# Mutating a nanobody against a Bacteroidota sorting domain protein

The target is a secretion system C-terminal sorting domain-containing protein from unclassified Bacteroidota.

Target sequence: MALSPNPALNVVKVLNAQEVERVVFYDTLGRKLASFTQDFETLEISNLPKGILLVEIGTLQGQTEIFKLLKI

Starting nanobody, numbered sequentially rather than by an antibody scheme: QVQLVESGGGLVQPGGSLRLSCAASGFIGEIIFLGWYRQAPGKQRELVARFFPGGITNYADSVKGRFTISGDNAKNTVYLQMNSLKPEDTAVYYCNALIRHPRNPYDFDEYWGQGTQVTVSS

Backbone model:
Amino acid sequence: MALSPNPALNVVKVLNAQEVERVVFYDTLGRKLASFTQDFETLEISNLPKGILLVEIGTLQGQTEIFKLLKI
Amino acid sequence: QVQLVESGGGLVQPGGSLRLSCAASGFIGEIIFLGWYRQAPGKQRELVARFFPGGITNYADSVKGRFTISGDNAKNTVYLQMNSLKPEDTAVYYCNALIRHPRNPYDFDEYWGQGTQVTVSS
């Protein structure tokens, strides 16, 4: 799985999202900024703060991965 | 060299308790979080809990209300208090850290401990 584009301005897409059940965005202090359970091709993030975001992707099988995203 | 040292695993009966600890050392950058994953035989590794140094915590739904993560920032150590243990909590528990690179602040490295076995069986 991967995120595109990175850096991102308004929208980010989860590549190879067939197994994905959720995507959660956090700041580097751990505050939850947004949560998505569908439409992983068009995650709308224009209202999230600029800078480094931590992106947690959870799968239907219980796997969890964390990614870095630069929001511009 | 970054080291994550876990302790506290063992064998316990259902309904029992265990406390895990993980101490981080050998890093130069900023710890973003310390936390725990677990992996049962034949299953994928799953998040259990995260502790951010400012005090924010995250938990998997399956452990919420039974497990408590806490941290001692002065010792770069996190603790996982596991109460009301069930056979399905049986797994190897891995300490996990995300650490910001000191000279490239947009670069983060993820580290893993060796794991500690937790077995819940009557």
């Amino acid at each position: 799985m991967a995120l595109s584009p990175n850096p991102a301005l308004n929208v980010v897409k989860v590549l190879n999202a067939q197994e994905v059940e959720r995507v959660v965005f956090y700041d580097t202090l751990g505050r939850k900024l947004a949560s998505f359970t569908q439409d992983f091709e068009t995650l709308e993030i224009s209202n999230l703060p600029k800078g480094i975001l931590l992106v947690e992707i959870g799968t239907l099988q219980g796997q969890t991965e964390i990614f870095k995203l630069l929001k511009i | 060299q970054v080291q994550l040292v876990e302790s506290g695993g063992g064998l316990v009966q259902p309904g029992g308790s265990l406390r895990l600890s993980c101490a981080a050392s050998g890093f130069i950058g900023e710890i973003i979080f310390l936390g725990w994953y677990r992996q049962a035989p034949g299953k994928q590794r799953e998040l259990v809990a995260r502790f951010f140094p400012g005090g924010i915590t995250n938990y998997a739904d399956s452990v919420k209300g039974r497990f408590t993560i806490s941290g001692d920032n002065a010792k770069n150590t996190v603790y996982l208090q596991m109460n009301s243990l069930k056979p399905e909590d049986t797994a190897v528990y891995y300490c996990n850290a995300l650490i910001r690179h000191p000279r490239n602040p947009y670069d983060f490295d993820e580290y893993w401990g060796q794991g500690t076995q937790v077995t819940v069986s009557s």

All structures and binding outcomes here are computed predictions, not measurements.

## 1. R50T

Q: Should R50T be considered a gain-of-binding variant?

A: No, it is predicted to bind far more weakly than the starting design. The binder's Arg50, in CDR2, forms a salt bridge with target Glu56. Short, neutral threonine cannot replace that charge pair, which may be why no reliable complex emerges.

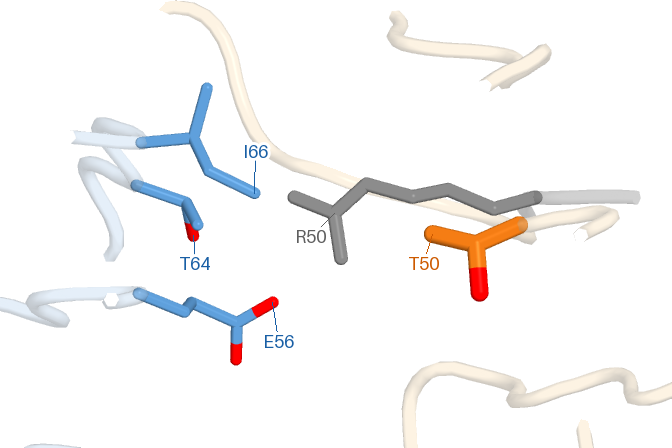
R50T laid onto the earlier pose, with the old side chain gray, the new one orange, and target Glu56, Thr64 and Ile66 blue. Each close-up shows one of several predicted models, with close polar atoms joined by dashes; the text goes by what most predictions agree on, which may be fewer bonds.

## 2. R100E

Q: What does R100E do to affinity for the target?

A: It lowers predicted affinity, so the starting design stays. The binder's Arg100, in CDR3, only grazes target Thr28, and glutamate finds no lasting contact. Binder Phe52 gains packing against Thr28, apparently without compensating.

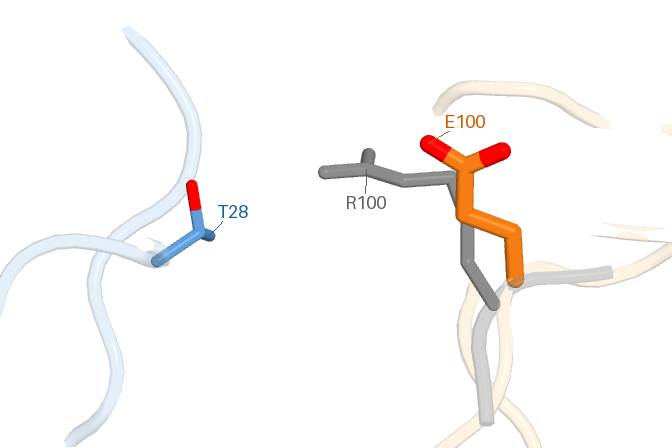
R100E beside target Thr28.

## 3. F52M

Q: If F52M is introduced, what happens to binding?

A: Predicted binding decreases sharply. The binder's Phe52, in CDR2, rests on target loop residues Leu29 and Gly30, whereas the methionine variant has no dependable placement. A flat ring probably fits this loop better than a flexible chain.

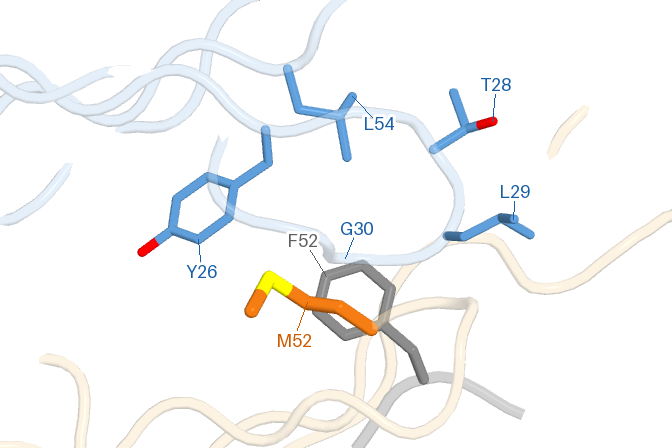
F52M laid onto the earlier pose, with target Tyr26, Thr28, Leu29, Gly30 and Leu54.

## 4. F52W

Q: Does F52W count as a gain-of-binding variant?

A: Yes, it gains predicted binding and becomes the best design so far. Tryptophan keeps the contacts with target Leu29 and Gly30 and adds Tyr26, Thr28 and Leu54. Its larger ring seems to cover this patch more fully, outweighing the packing lost between binder Asn58 and target Tyr26.

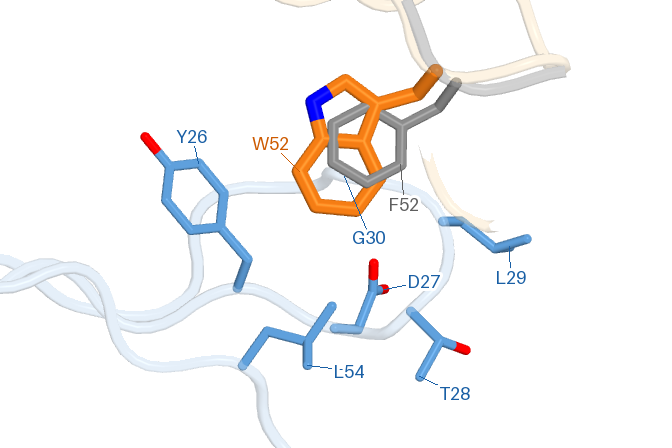
F52W with the target's Tyr26 to Gly30 stretch and Leu54.

## 5. F108L

Q: How does F108L affect affinity?

A: It raises predicted affinity and is carried forward with F52W. In the binder's CDR3, Phe108 lies against target Ile52 and Lys68. Leucine retains only Lys68 in this model, while binder Ile32 gains contact with target Thr28. The smaller side chain may let neighbouring loops settle closer.

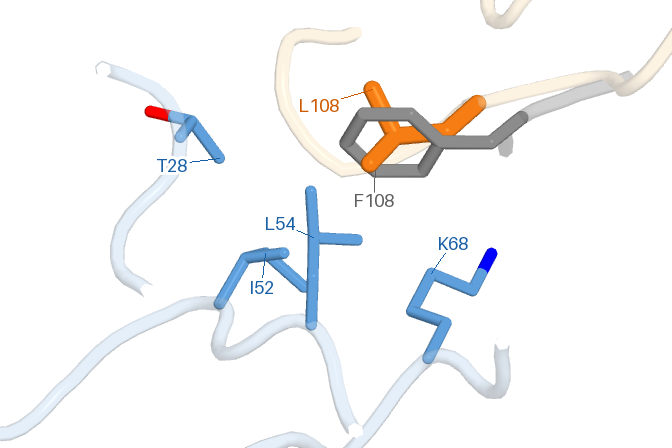
F108L with target Thr28, Ile52, Leu54 and Lys68.

## 6. N58Y/L108F

Q: What happens to binding with N58Y/L108F?

A: Predicted binding falls far below that of the best design so far. Beforehand, binder Asn58 in CDR2 just brushes target Tyr26, and binder Leu108 contacts target Lys68. Afterwards, no convincing complex forms. L108F undoes a favourable mutation and tyrosine may crowd position 58, but their shares cannot be separated.

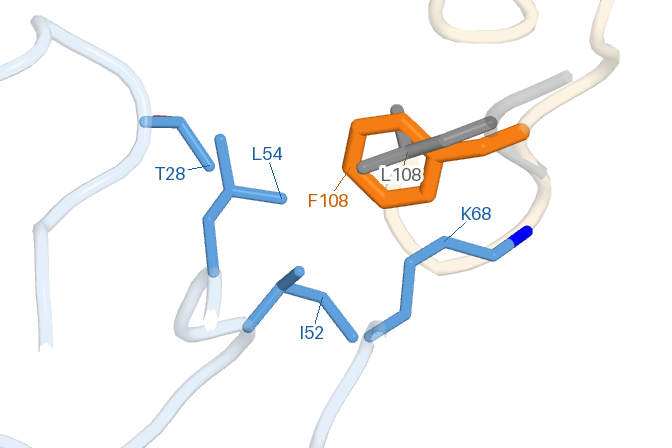
L108F with target Thr28, Ile52, Leu54 and Lys68.

## 7. Y106F/L108F

Q: Is Y106F/L108F a gain-of-binding variant?

A: No, it loses predicted binding. In CDR3, binder Phe106 keeps tyrosine's packing against target Ile52 and Leu70 but lacks its backbone hydrogen bond to Lys68. Binder Phe108 reaches target Thr28 and Ile52 as well as Lys68, while binder Ile32 and Arg100 lose their Thr28 contacts. The ring may displace them, although either mutation could contribute.

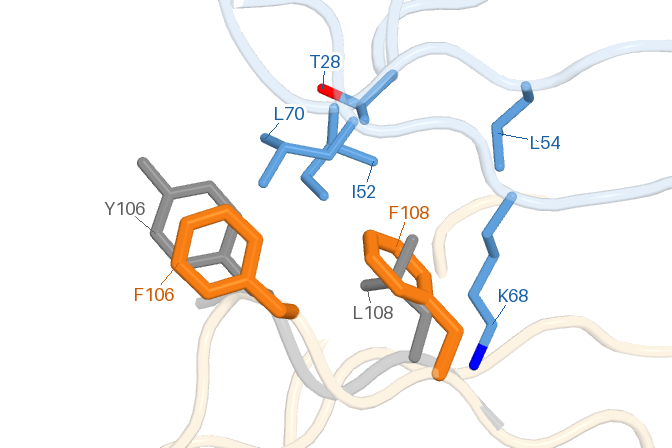
Y106F/L108F with target Thr28, Ile52, Leu54, Lys68 and Leu70.

## 8. R100E

Q: What does R100E do to affinity with F52W/F108L in place?

A: It lowers predicted affinity greatly. Here binder Arg100 hydrogen-bonds to target Thr28, and glutamate holds no stable contact. Having a bond to lose may explain why this mutation costs more than in variant 2.

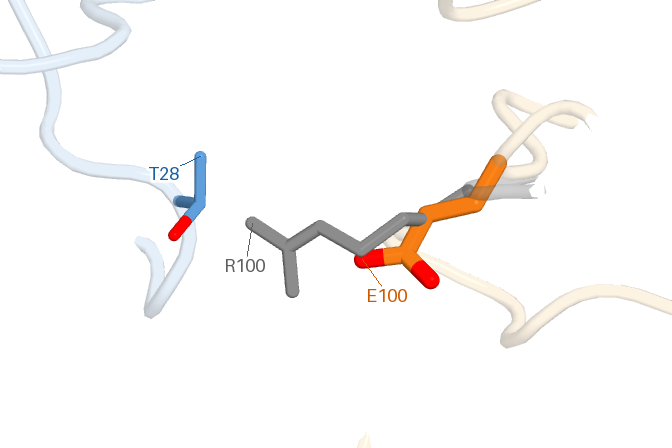
R100E near target Thr28.

## 9. I32T

Q: Suppose I32T is introduced. What happens to binding?

A: Modelled binding decreases steeply. The binder's Ile32, in CDR1, sits against target Thr28, and with threonine the nanobody cannot be placed reliably. A smaller, more polar side chain probably supports this packing poorly.

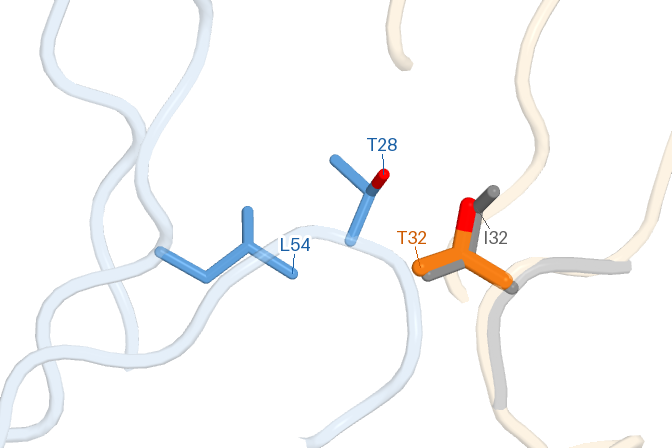
I32T with target Thr28 and Leu54.

## 10. L34M/E110Q

Q: Should L34M/E110Q be considered a gain-of-binding variant?

A: Yes, it gains predicted binding, and both mutations join the best design so far. Binder position 34, in CDR1, has no consistent target contact before or after. In CDR3, Glu110 also has none, but Gln110 hydrogen-bonds to the backbone of target Ile66, plausibly because an amide can donate a hydrogen bond where a carboxylate cannot. Binder Phe33 also gains packing against target Leu54. Neither mutation is tested alone, so the credit belongs to the pair.

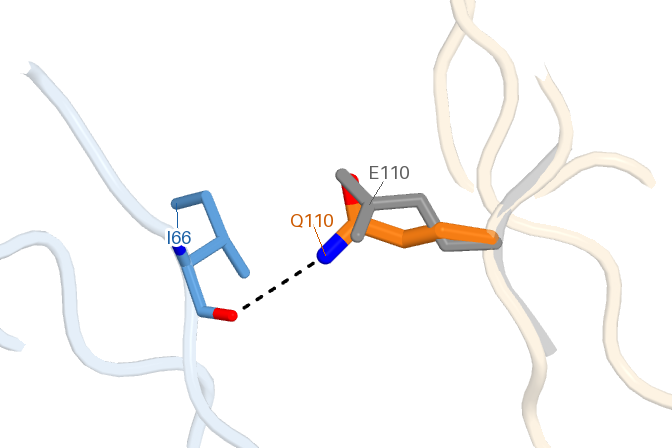
E110Q beside target Ile66.

## 11. P105S

Q: What does P105S do to affinity?

A: It leaves predicted affinity about unchanged and is not kept. The binder's Pro105, in CDR3, makes no lasting target contact, and serine merely skims target Ile52, apparently too lightly to matter.

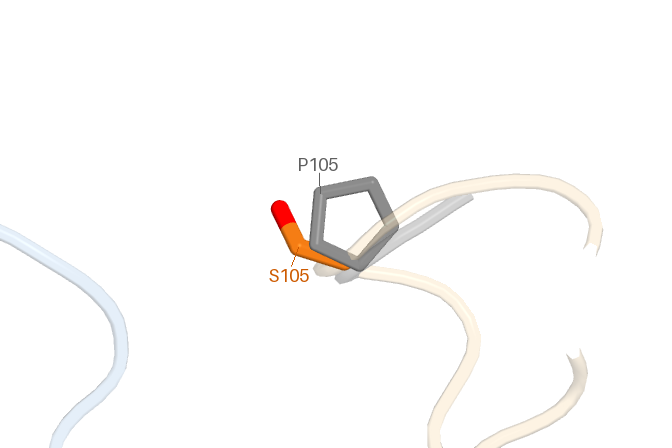
P105S, with no target residue close enough to draw.

## 12. R50A

Q: What happens to binding once R50A is introduced?

A: Predicted binding decreases drastically. Alanine removes the salt bridge to target Glu56, and no trustworthy complex remains. Together with R50T, this suggests that the charge pair anchors the interface even after gains elsewhere.

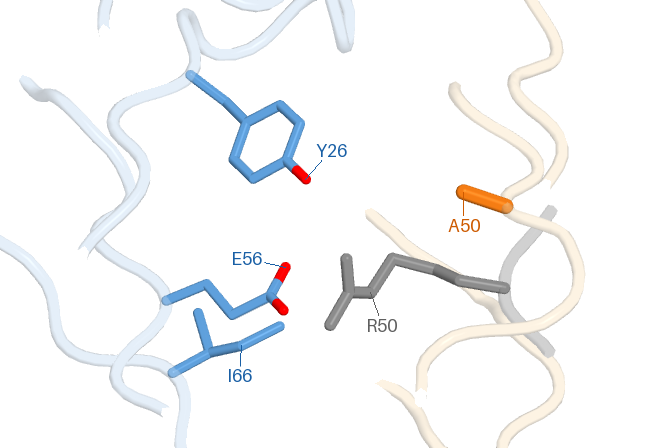
R50A with target Tyr26, Glu56 and Ile66.

## 13. R100P

Q: Does R100P qualify as a gain-of-binding variant?

A: No, the predicted loss is large. Binder Arg100 now touches target Thr28 only lightly, proline has no stable contact, and binder Tyr106 loses its packing against target Leu70. These changes seem small for such a drop. As glutamate also fares badly here, arginine may help shape CDR3.

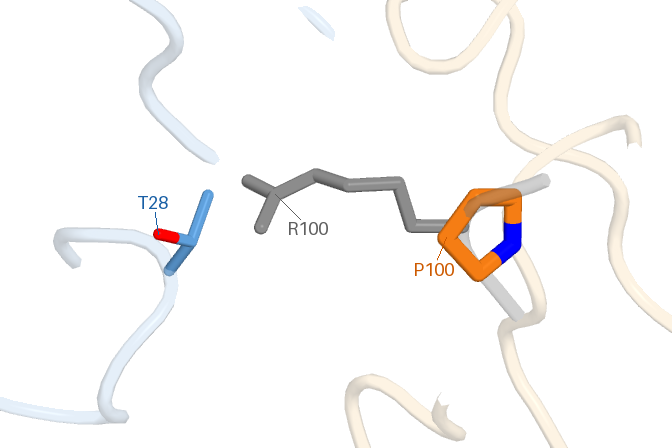
R100P beside target Thr28.

## 14. L108I

Q: How does L108I affect affinity?

A: Computed affinity is essentially unchanged, so leucine stays. Binder Leu108 now contacts target Ile52 and Lys68. Isoleucine keeps only Lys68 but adds a backbone hydrogen bond to it, while binder Gln110 loses its bond to target Ile66. The gains and losses may cancel.

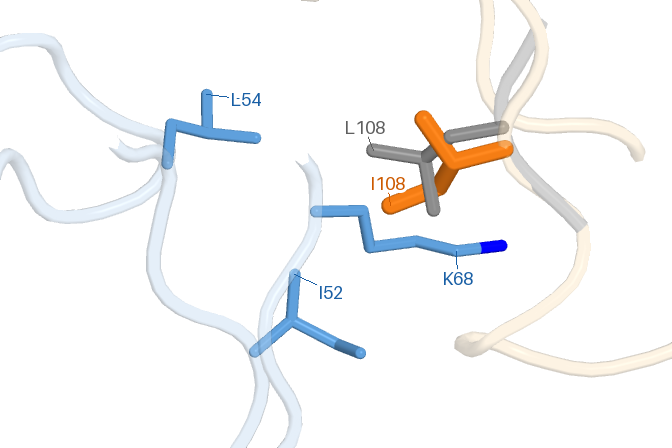
L108I with target Ile52, Leu54 and Lys68.

## 15. I56R

Q: If I56R is introduced, what happens to binding?

A: Predicted binding stays roughly put, and isoleucine is retained. At this CDR2 position, both side chains lie against target Gly30 and Arg31. Arginine adds a hydrogen bond to the backbone of target Leu29, but repulsion from the nearby Arg31 may offset it.

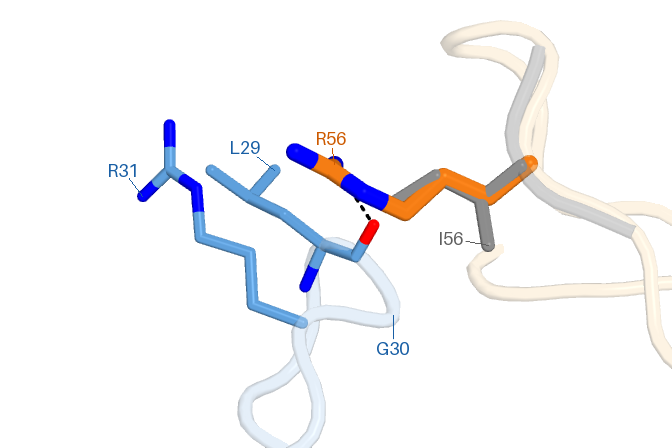
I56R with target Leu29, Gly30 and Arg31.

## 16. Y106L

Q: Is Y106L a gain-of-binding variant?

A: No, it is predicted to be neutral, and tyrosine stays. Leucine preserves the packing against target Ile52 and Leu70 and the backbone hydrogen bond to Lys68. An aromatic ring therefore seems dispensable here.

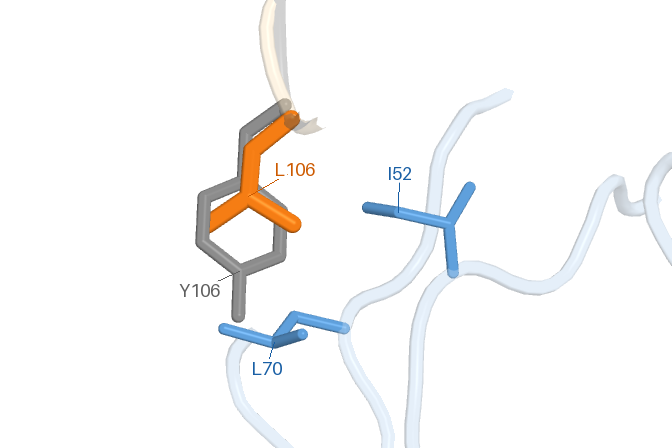
Y106L with target Ile52 and Leu70.

## 17. Y106R

Q: What does Y106R do to affinity?

A: It lowers predicted affinity. Arginine still meets target Ile52 but loses Leu70 and the backbone hydrogen bond to Lys68. A charged side chain probably suits this hydrophobic patch less well than tyrosine or leucine.

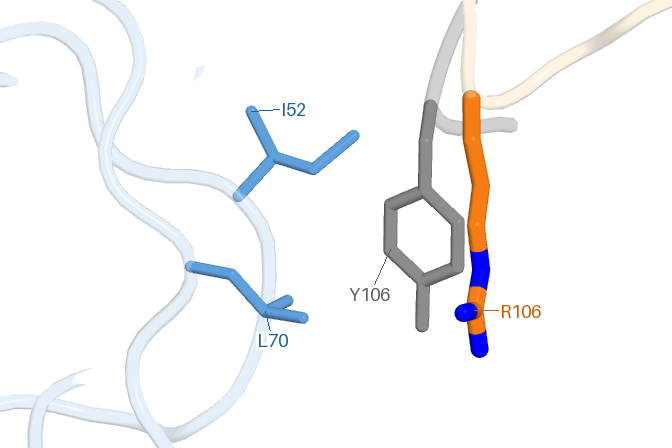
Y106R with target Ile52 and Leu70.

## What this target wants from a binder

The best design overall carries L34M/F52W/F108L/E110Q. It is predicted to bind far better than the start, with a confidently modelled interface.

Final sequence: QVQLVESGGGLVQPGGSLRLSCAASGFIGEIIFMGWYRQAPGKQRELVARFWPGGITNYADSVKGRFTISGDNAKNTVYLQMNSLKPEDTAVYYCNALIRHPRNPYDLDQYWGQGTQVTVSS

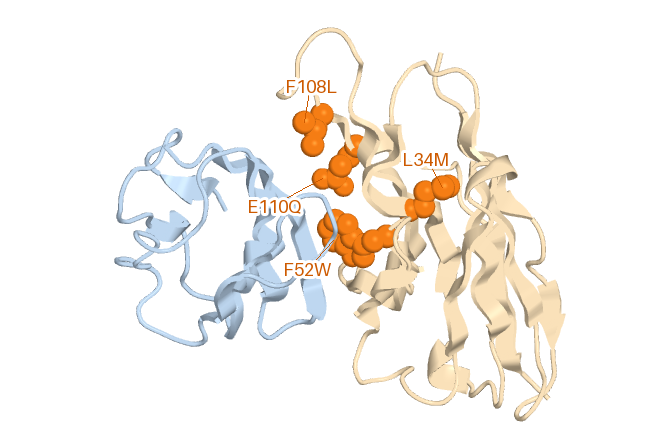
The final complex, with the target pale blue, the binder pale orange and the mutated side chains as orange spheres.

In CDR2, the predictions favor arginine at binder position 50, paired with target Glu56, and a large aromatic at 52, where tryptophan spans target Tyr26, Thr28 to Gly30, and Leu54. Near target Thr28, they favor keeping binder Ile32 and Arg100.

Against target Ile52, Lys68 and Leu70, they favor hydrophobic CDR3 side chains: tyrosine or leucine at 106, and leucine or isoleucine at 108. Binder Gln110, which reaches the backbone of target Ile66, is favored in combination with Met34. Binder Phe33, Tyr37, Gln44, Leu47 and Leu98 supply further packing but are never varied. Serine at 105 and arginine at 56 are tolerated without predicted benefit.

The predictions argue against small neutral residues at binder position 50, methionine at 52, threonine at 32, glutamate or proline at 100, arginine at 106 and phenylalanine at 108.